The starting design is an 84-residue helical minibinder set against a GIY-YIG domain-containing protein from Photobacterium.

Target: MSEQQSDLESSESSLNTEKLWYVYLIRTRSNSLYCGVTVDVERRFKQHQTGKQGAKSLKGKGPLTLAWSECIGNKRQAMQIEYRIKRLVKAKKEALIQGKWQVTSLLDSI

Starting binder: MNELEEFIDIMKQMRSAFERKGDAERAAAIDRIIEAAEASGDPKKLEEFLDPFIEFLDEFGGPDYLSDPELDRITAEFARVILN

The predicted pose of the binder on its target:
């Protein structure tokens, strides 16, 4: 059916020239949480682990673990989610990791 | 003001805040984003200038700047004006 695009967000997410963006949380040795966005979580996490191209705030904070990640959508949506997650208290971020709430609820309030 | 001009204005506010704090490294990183955006002048390319700002946030956007009221206000303006 050529009209399936009316029912699917896939027309927006299926824009072949645009990459999907992820938001992620990294846990440090001291049990703090770092939030970032990327198109490639595996590659970005490795960069943080090596310390060379990783975030300055994560240098020397290893061992690091990838505590959570989620596909969000486009670049602006991911940046908006990152902004909101960074402002949450740690307990709320921990609840997100544990699956007690879904990150998509933040998109609904945007 | 068009969306690219709003982006540049917000980046200039951020650069000025870092300059006032004596944070030359962060100020210089933002300045490079401003220069690229001004040289383009094309509002349709705003999405391309978000990439270097994402890199900035990823490298430099630790909790310490969110605890600063001026930077917090500027970041909130960015989210409200550019990301919505």
């Amino acid at each position: 059916m050529s009209e399936q695009q009316s029912d699917l967000e896939s027309s927006e997410s299926s824009l072949n020239t645009e990459k999907l963006w992820y938001v992620y949380l990294i846990r440090t040795r001291s049990n703090s949480l770092y939030c970032g966005v990327t198109v490639d979580v595996e590659r970005r996490f490795k960069q943080h682990q090596t310390g060379k191209q990783g975030a300055k705030s994560l240098k020397g904070k290893g061992p690091l673990t990838l505590a959570w990640s989620e596909c969000i959508g486009n670049k602006r949506q991911a940046m908006q989610i990152e902004y909101r997650i960074k402002r949450l208290v740690k307990a709320k971020k921990e609840a997100l990791i544990q699956g007690k709430w879904q990150v998509t609820s933040l998109l609904d309030s945007i | 003001m068009n969306e690219l001009e709003e982006f540049i204005d917000i980046m200039k506010q951020m650069r000025s805040a870092f300059e006032r704090k004596g944070d030359a490294e962060r100020a210089a990183a933002i300045d490079r984003i401003i220069e690229a955006a001004e040289a383009s002048g094309d509002p349709k390319k705003l999405e391309e200038f978000l990439d270097p700002f994402i890199e900035f946030l990823d490298e430099f956007g630790g909790p310490d700047y969110l605890s600063d009221p001026e930077l917090d206000r500027i970041t909130a303006e960015f989210a409200r004006v550019i990301l919505n």

The binder's third and fourth helices and its tail close around the target helix bearing K75, R76, M79 and Y83, while its acidic side chains pair with the target's basic ones. Every structure and binding outcome here is computed, and none is measured. Each variant is built on and compared with the incumbent, the best design so far. Mutations are always in the binder, and the residues they contact are the target's.

## Variant 1: positions 54 and 58

Helix 3 receives I to F at position 54 and D to E at 58. I54 lies against the target's W21, V37, K75 and M79; D58 hydrogen-bonds to Y34 and forms a salt bridge with R44. The variant ranks far worse and has no reliable placement. Both side chains grow, so crowding is plausible.

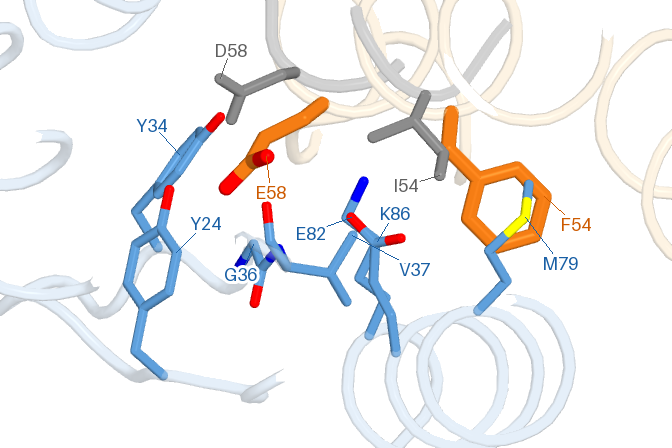
D58E and I54F on the earlier pose near target Y34, V37 and M79, with old side chains gray, new ones orange and target residues blue. Only one of the repeated predictions is pictured each time, with dashes for its possible hydrogen bonds; the discussion ignores those that don't recur across predictions.

## Variant 2: positions 62 and 79

The mutations are G to N at position 62, a loop site without steady contact, and A to V at 79, which touches target Q80 and Y83. The ranking hardly moves, and the incumbent stays. N62 grazes S57, while V79 keeps Y83 and binder L83 takes over the hydrogen bond to Q80, suggesting an even trade.

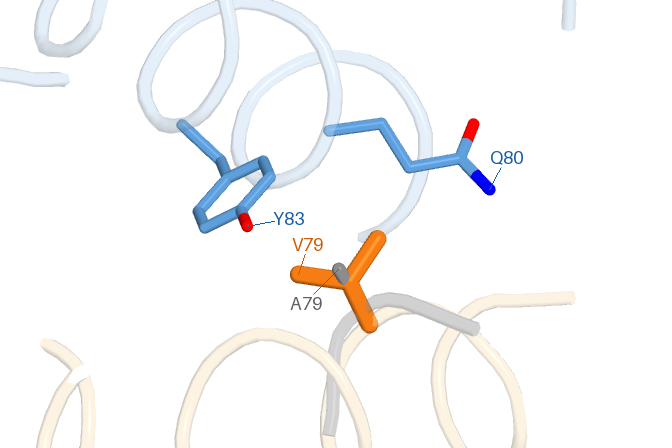
A79V beside target Q80 and Y83.

## Variant 3: positions 3, 59, 72 and 78

This variant combines E to M at position 3, E to G at 59, D to E at 72 and F to H at 78. The old residues contact target R76, K56, R87 and M79, respectively. Predicted binding is far weaker. The binder shifts, and M3 and H78 lose their partners, though G59 and E72 keep theirs. Giving up both a charge pair and hydrophobic packing probably hurts.

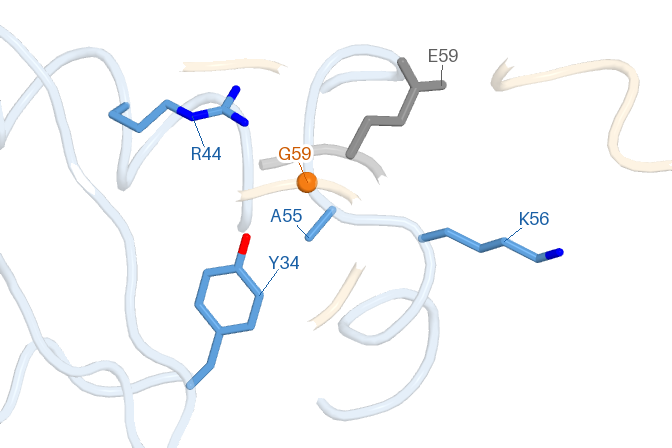
E59G near target Y34 and K56.

## Variant 4: positions 31, 54, 55 and 57

D to E at position 31 and E to I at 55 alter residues without steady contacts. I to V at 54 trims the side chain facing target W21 and M79, and L to K at 57 replaces one brushing M79, E82 and K86. The result ranks about level and is not kept. V54 retains only M79; K57 pairs with target E82 but sits near the like-charged K86. Gains and losses may cancel.

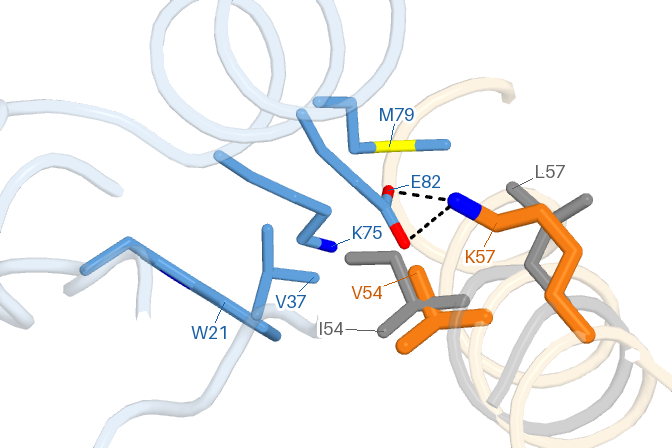
I54V and L57K near target W21, M79 and E82.

## Variant 5: positions 50, 58, 59 and 60

Here the mutations are L to F at position 50, D to P at 58, E to S at 59 and F to Y at 60. L50 rests on target K75, R76 and M79, D58 holds Y34 and R44, and E59 and F60 lean on K56. The variant ranks worse. Y60 reaches Y83 and K86, but F50 loses R76, S59 leaves K56 and P58 drops both partners. Proline, lacking a backbone NH, may also disturb the helix.

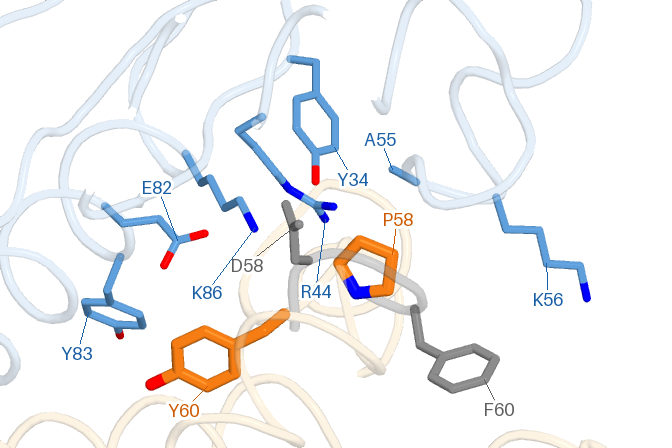
D58P and F60Y near target Y34, A55, Y83 and K86.

## Variant 6: positions 50 and 58

L to Y at position 50, facing target K75, R76 and M79, comes with D to T at 58, the partner of Y34 and R44. The pair is predicted to bind far more weakly, and its placement is uncertain. Either a bulky polar ring at 50 or a branched side chain at 58 could fit poorly.

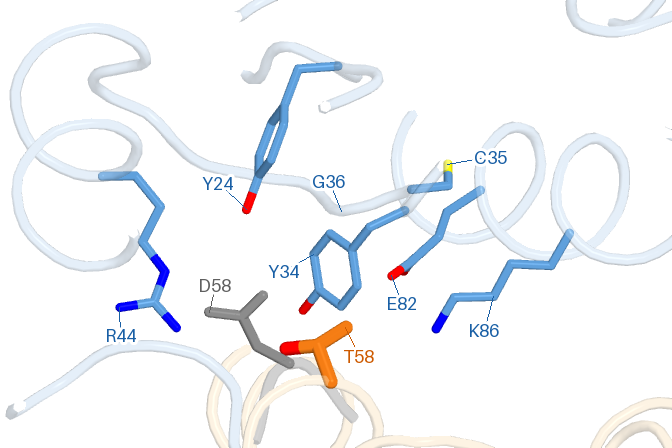
D58T on the earlier pose near target Y34 and R44.

## Variant 7: positions 54, 75, 76 and 82

I to Y at position 54, in the patch by target W21, joins T to W at 75 and A to F at 76, both against Y83. I to D at 82 alters a residue whose backbone bonds to R76. This ranks far worse, with no dependable pose. Three new aromatic rings may overfill the interface.

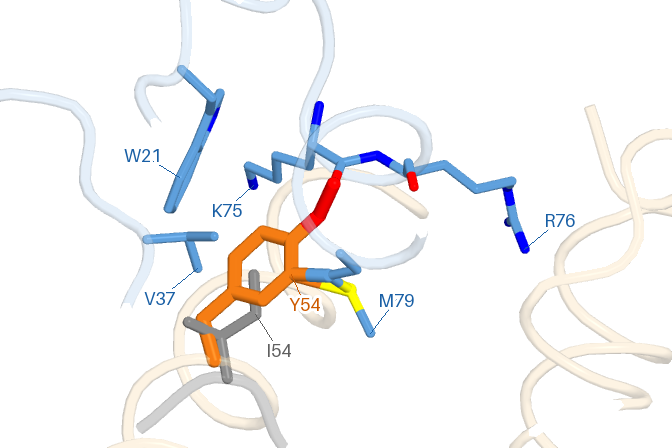
I54Y near target W21, V37 and M79.

## Variant 8: positions 78 and 83

F to Y at position 78 and L to M at 83 change two residues lying on target M79; L83 also touches R76 and Q80. Predicted binding is far weaker, and no convincing complex emerges. A hydroxyl may be unwelcome beside this methionine, but the flexible M83 could also be responsible.

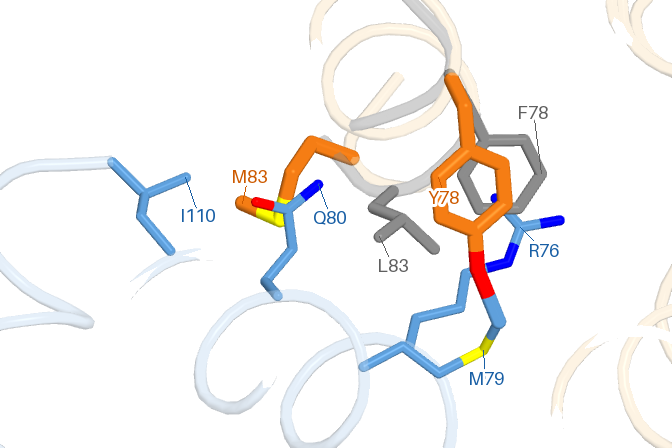
L83M and F78Y around target R76, M79 and Q80.

## Variant 9: positions 47, 58, 60 and 62

The set is E to D at position 47, D to S at 58, F to Y at 60 and G to N at 62. E47 holds target K75 and R76, D58 holds Y34 and R44, F60 touches K56, and G62 is free. The variant ranks better and becomes the incumbent. D47 keeps both partners, S58 keeps only a backbone bond to Y34, and Y60 and N62 have no steady contact. These contacts do not explain the gain.

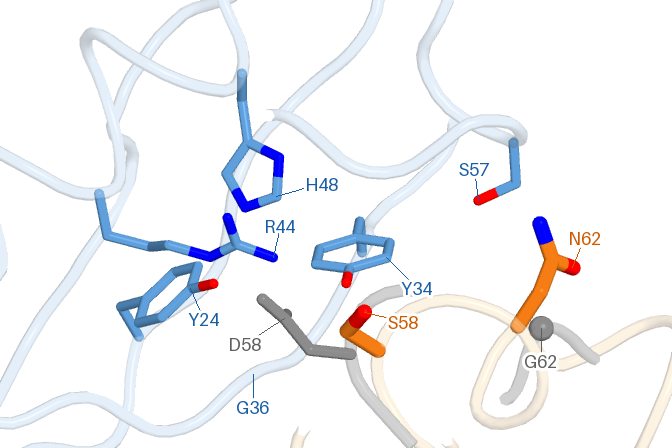
D58S and G62N near target Y34, R44 and S57.

## Variant 10: positions 3, 72, 75 and 84

E to V at position 3 and D to E at 72 change the partners of target R76 and R87. T to S at 75 and N to S at 84 change residues that only skim the target. This combination ranks worse. E72 keeps its salt bridge, but V3 cannot form one, and binder I82 loses its bond to R76. A looser hold on that arginine is a likely cause.

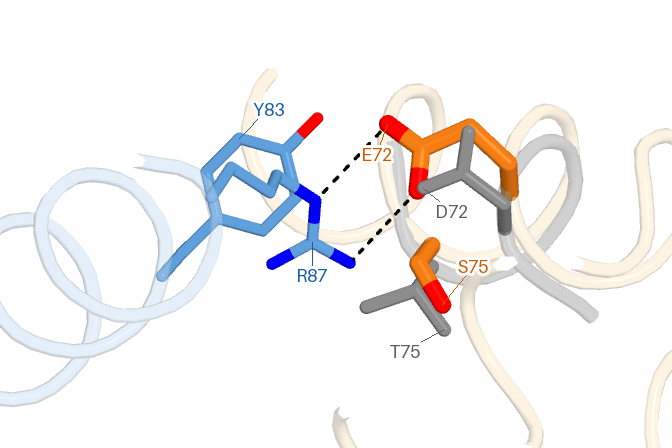
D72E and T75S beside target Y83 and R87.

## Variant 11: positions 61, 63, 72 and 79

The loop receives G to S at position 61, which grazes target K86, and P to D at 63, which is free. Helix 4 receives D to A at 72, paired with R87, and A to V at 79, against Q80 and Y83. The variant is predicted to bind far more weakly. S61 bonds to K86, but the binder shifts and loses its salt bridges to R87 and R76, which may outweigh that gain.

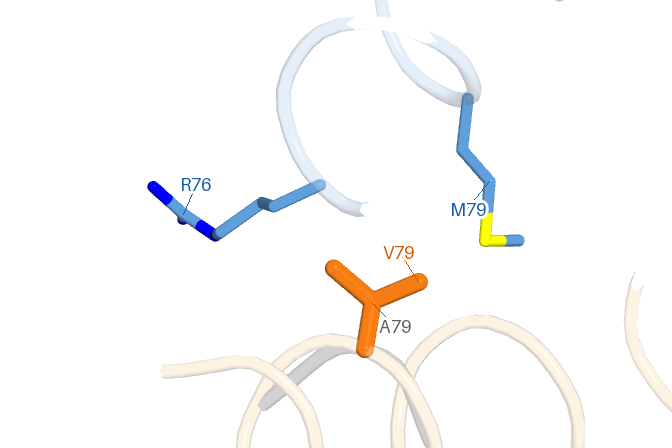
A79V near target R76 and M79, with the old binder laid onto the new pose.

## Variant 12: positions 59 and 82

E to S at position 59 alters a contact with target K56, and I to E at 82 alters the tail residue bonded to R76. The ranking is worse. The binder moves, S59 bonds to Y34, and the new glutamate finds no steady partner. Binder E3 and D47 also let go of R76, so adding an acid nearby does not seem to secure it.

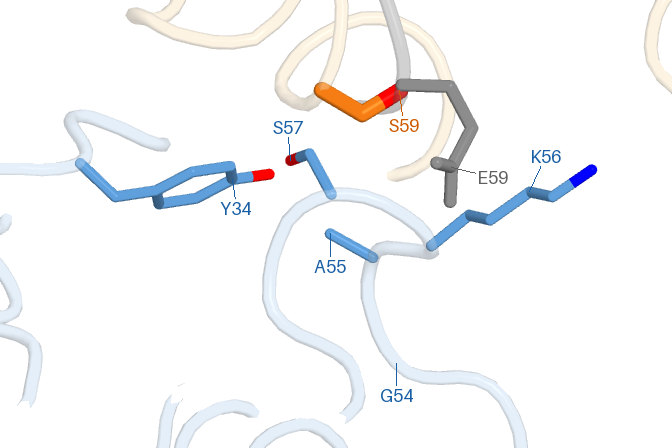
E59S near target Y34, K56 and S57.

## Variant 13: positions 75 and 82

T to I at position 75 replaces a residue skimming target Y83 and R87, and I to V at 82 shortens the one whose backbone bonds to R76. Predicted to bind more tightly, this becomes the incumbent. I75 has no steady contact, while V82 keeps the bond and nestles against K75 and R76. In a shifted pose, binder D47 pairs with K75 instead of R76, and D51 gains K19 and W21. Variant 12 gains these too, so the snug tail may be the difference.

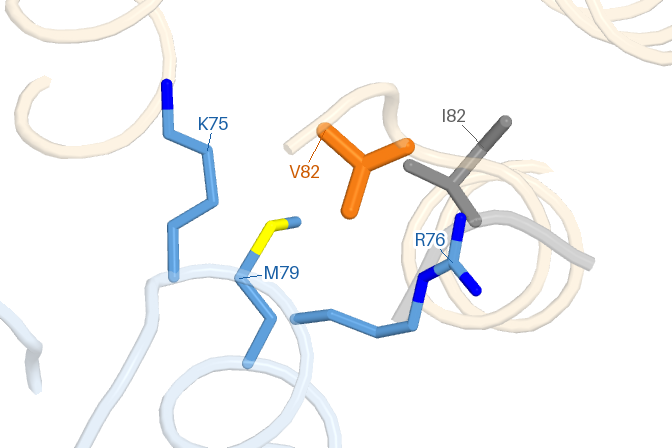
I82V beside target K75 and R76, with the old binder laid onto the new pose.

## Variant 14: positions 62 and 65

The loop takes N to M at position 62 and Y to L at 65. In the incumbent's pose, N62 touches target Y34 and K86 and bonds to the C35 backbone; Y65 bonds to S32 and covers Y34, S57 and L58. The variant ranks far worse. The binder shifts, M62 keeps only K86, and L65 disengages. Neither new side chain can replace the lost hydrogen bonds, which likely matters.

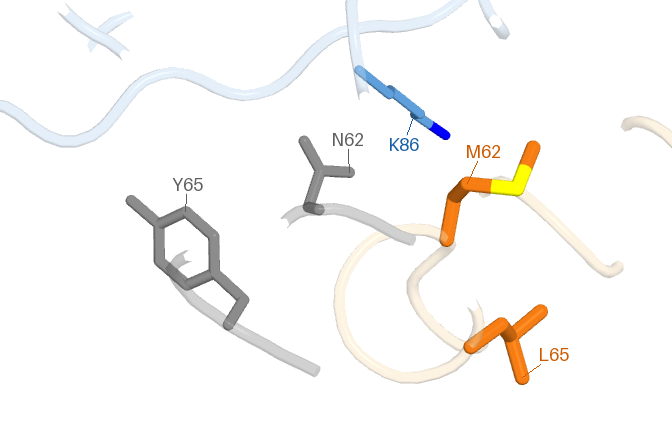
N62M and Y65L near target K86, with the old binder laid onto the new pose.

## Variant 15: positions 60 and 72

Y to M at position 60 changes a residue whose backbone bonds to target K86, and D to T at 72 changes one now just brushing Y83. Predicted binding is far weaker. Neither new residue holds the target, and binder E59 leaves Y34 and S57 as the pose moves. The tyrosine may help shape the loop, though its effect is not isolated.

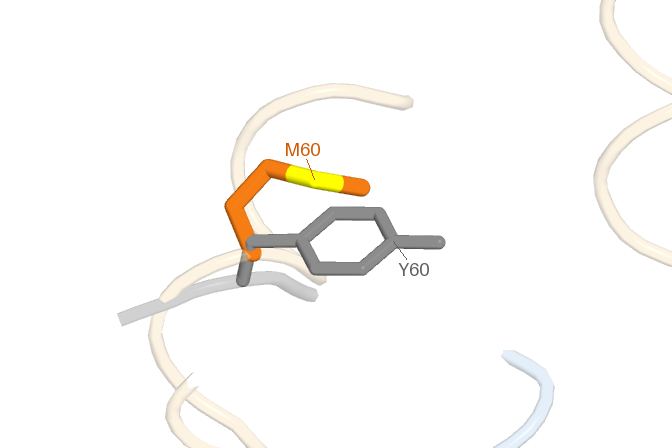
Y60M, with no target residue close enough to draw.

## Variant 16: positions 62 and 63

N to L at position 62 alters the contact with target Y34, C35 and K86, and P to R at 63 alters a residue grazing K86 and K93. The variant ranks far worse and lacks a trustworthy pose. Leucine cannot make the asparagine's hydrogen bond, and arginine may be repelled by the lysines.

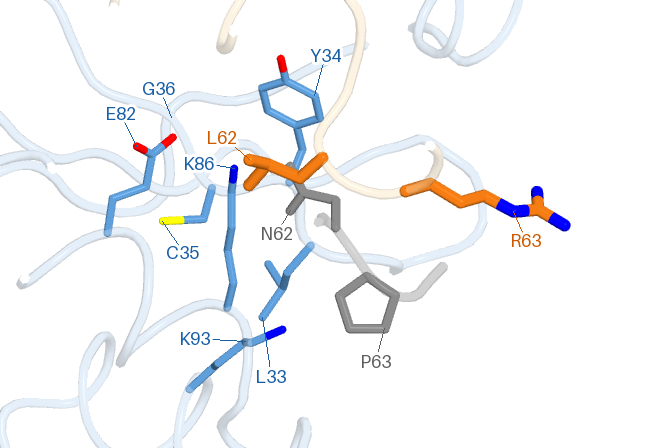
N62L and P63R on the earlier pose near target C35, K86 and K93.

## Variant 17: positions 3, 44, 61 and 79

The mutations are E to L at position 3, paired with target R76; K to F at 44, without steady contact; G to A at 61, grazing K86; and A to R at 79, against M79. The design is predicted to bind far more weakly. L3 and F44 make no steady contact, A61 and R79 only skim the target, and binder N62 and V82 lose their hydrogen bonds. Losing an acid and adding a base probably suits this positive surface poorly.

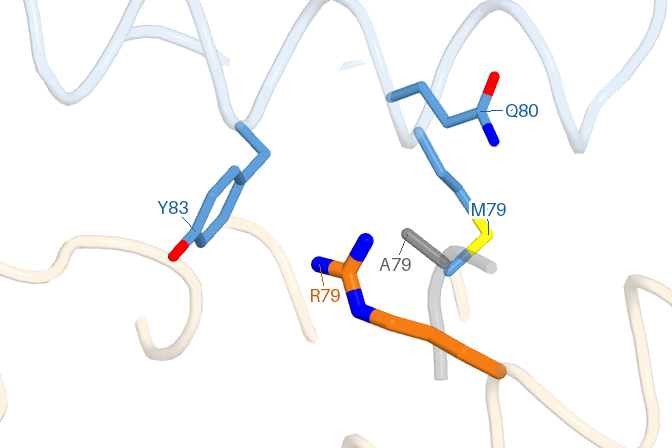
A79R near target M79, Q80 and Y83.

## What the target wants

The best design is variant 13, which carries E47D, D58S, F60Y, G62N, T75I and I82V. It ranks far better than the start, with a confidently predicted interface.

Final binder: MNELEEFIDIMKQMRSAFERKGDAERAAAIDRIIEAAEASGDPKKLDEFLDPFIEFLSEYGNPDYLSDPELDRIIAEFARVVLN

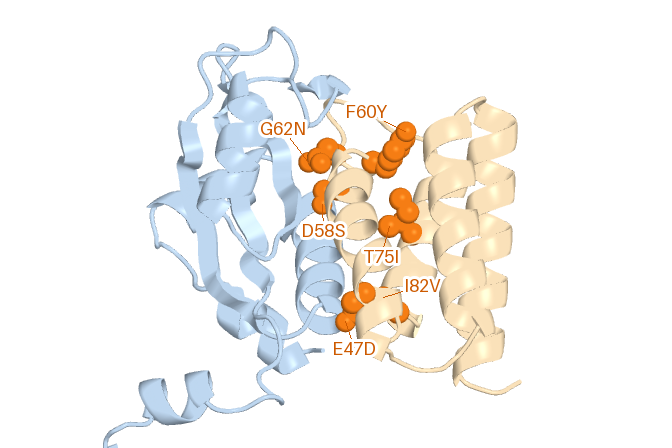
The final complex, with the target pale blue, the binder pale orange and side chains that differ from the start as orange spheres.

The predictions favor acids facing the target's basic residues: binder E3 with R76, E25 with K56, D47 and D51 with K75, D51 also with K19, and E55 with R43. Around target M79, they favor an aliphatic residue at binder position 54, phenylalanine at 78 and a small side chain at 79, with A76 against Y83 and V82 against K75 and R76.

Along the target strand around Y34 and its surroundings, they favor hydrogen-bonding residues: binder S58, E59, N62 and Y65, with the backbone of Y60 holding K86.

They disfavor aromatic rings at binder positions 50 and 54, polar rings at 78, acids at 82, hydrophobic replacements at 3 and 62, and arginine at 63 or 79. Every variant replacing D72 also ranks worse. Because mutations always come in groups, these preferences are inferences about individual positions.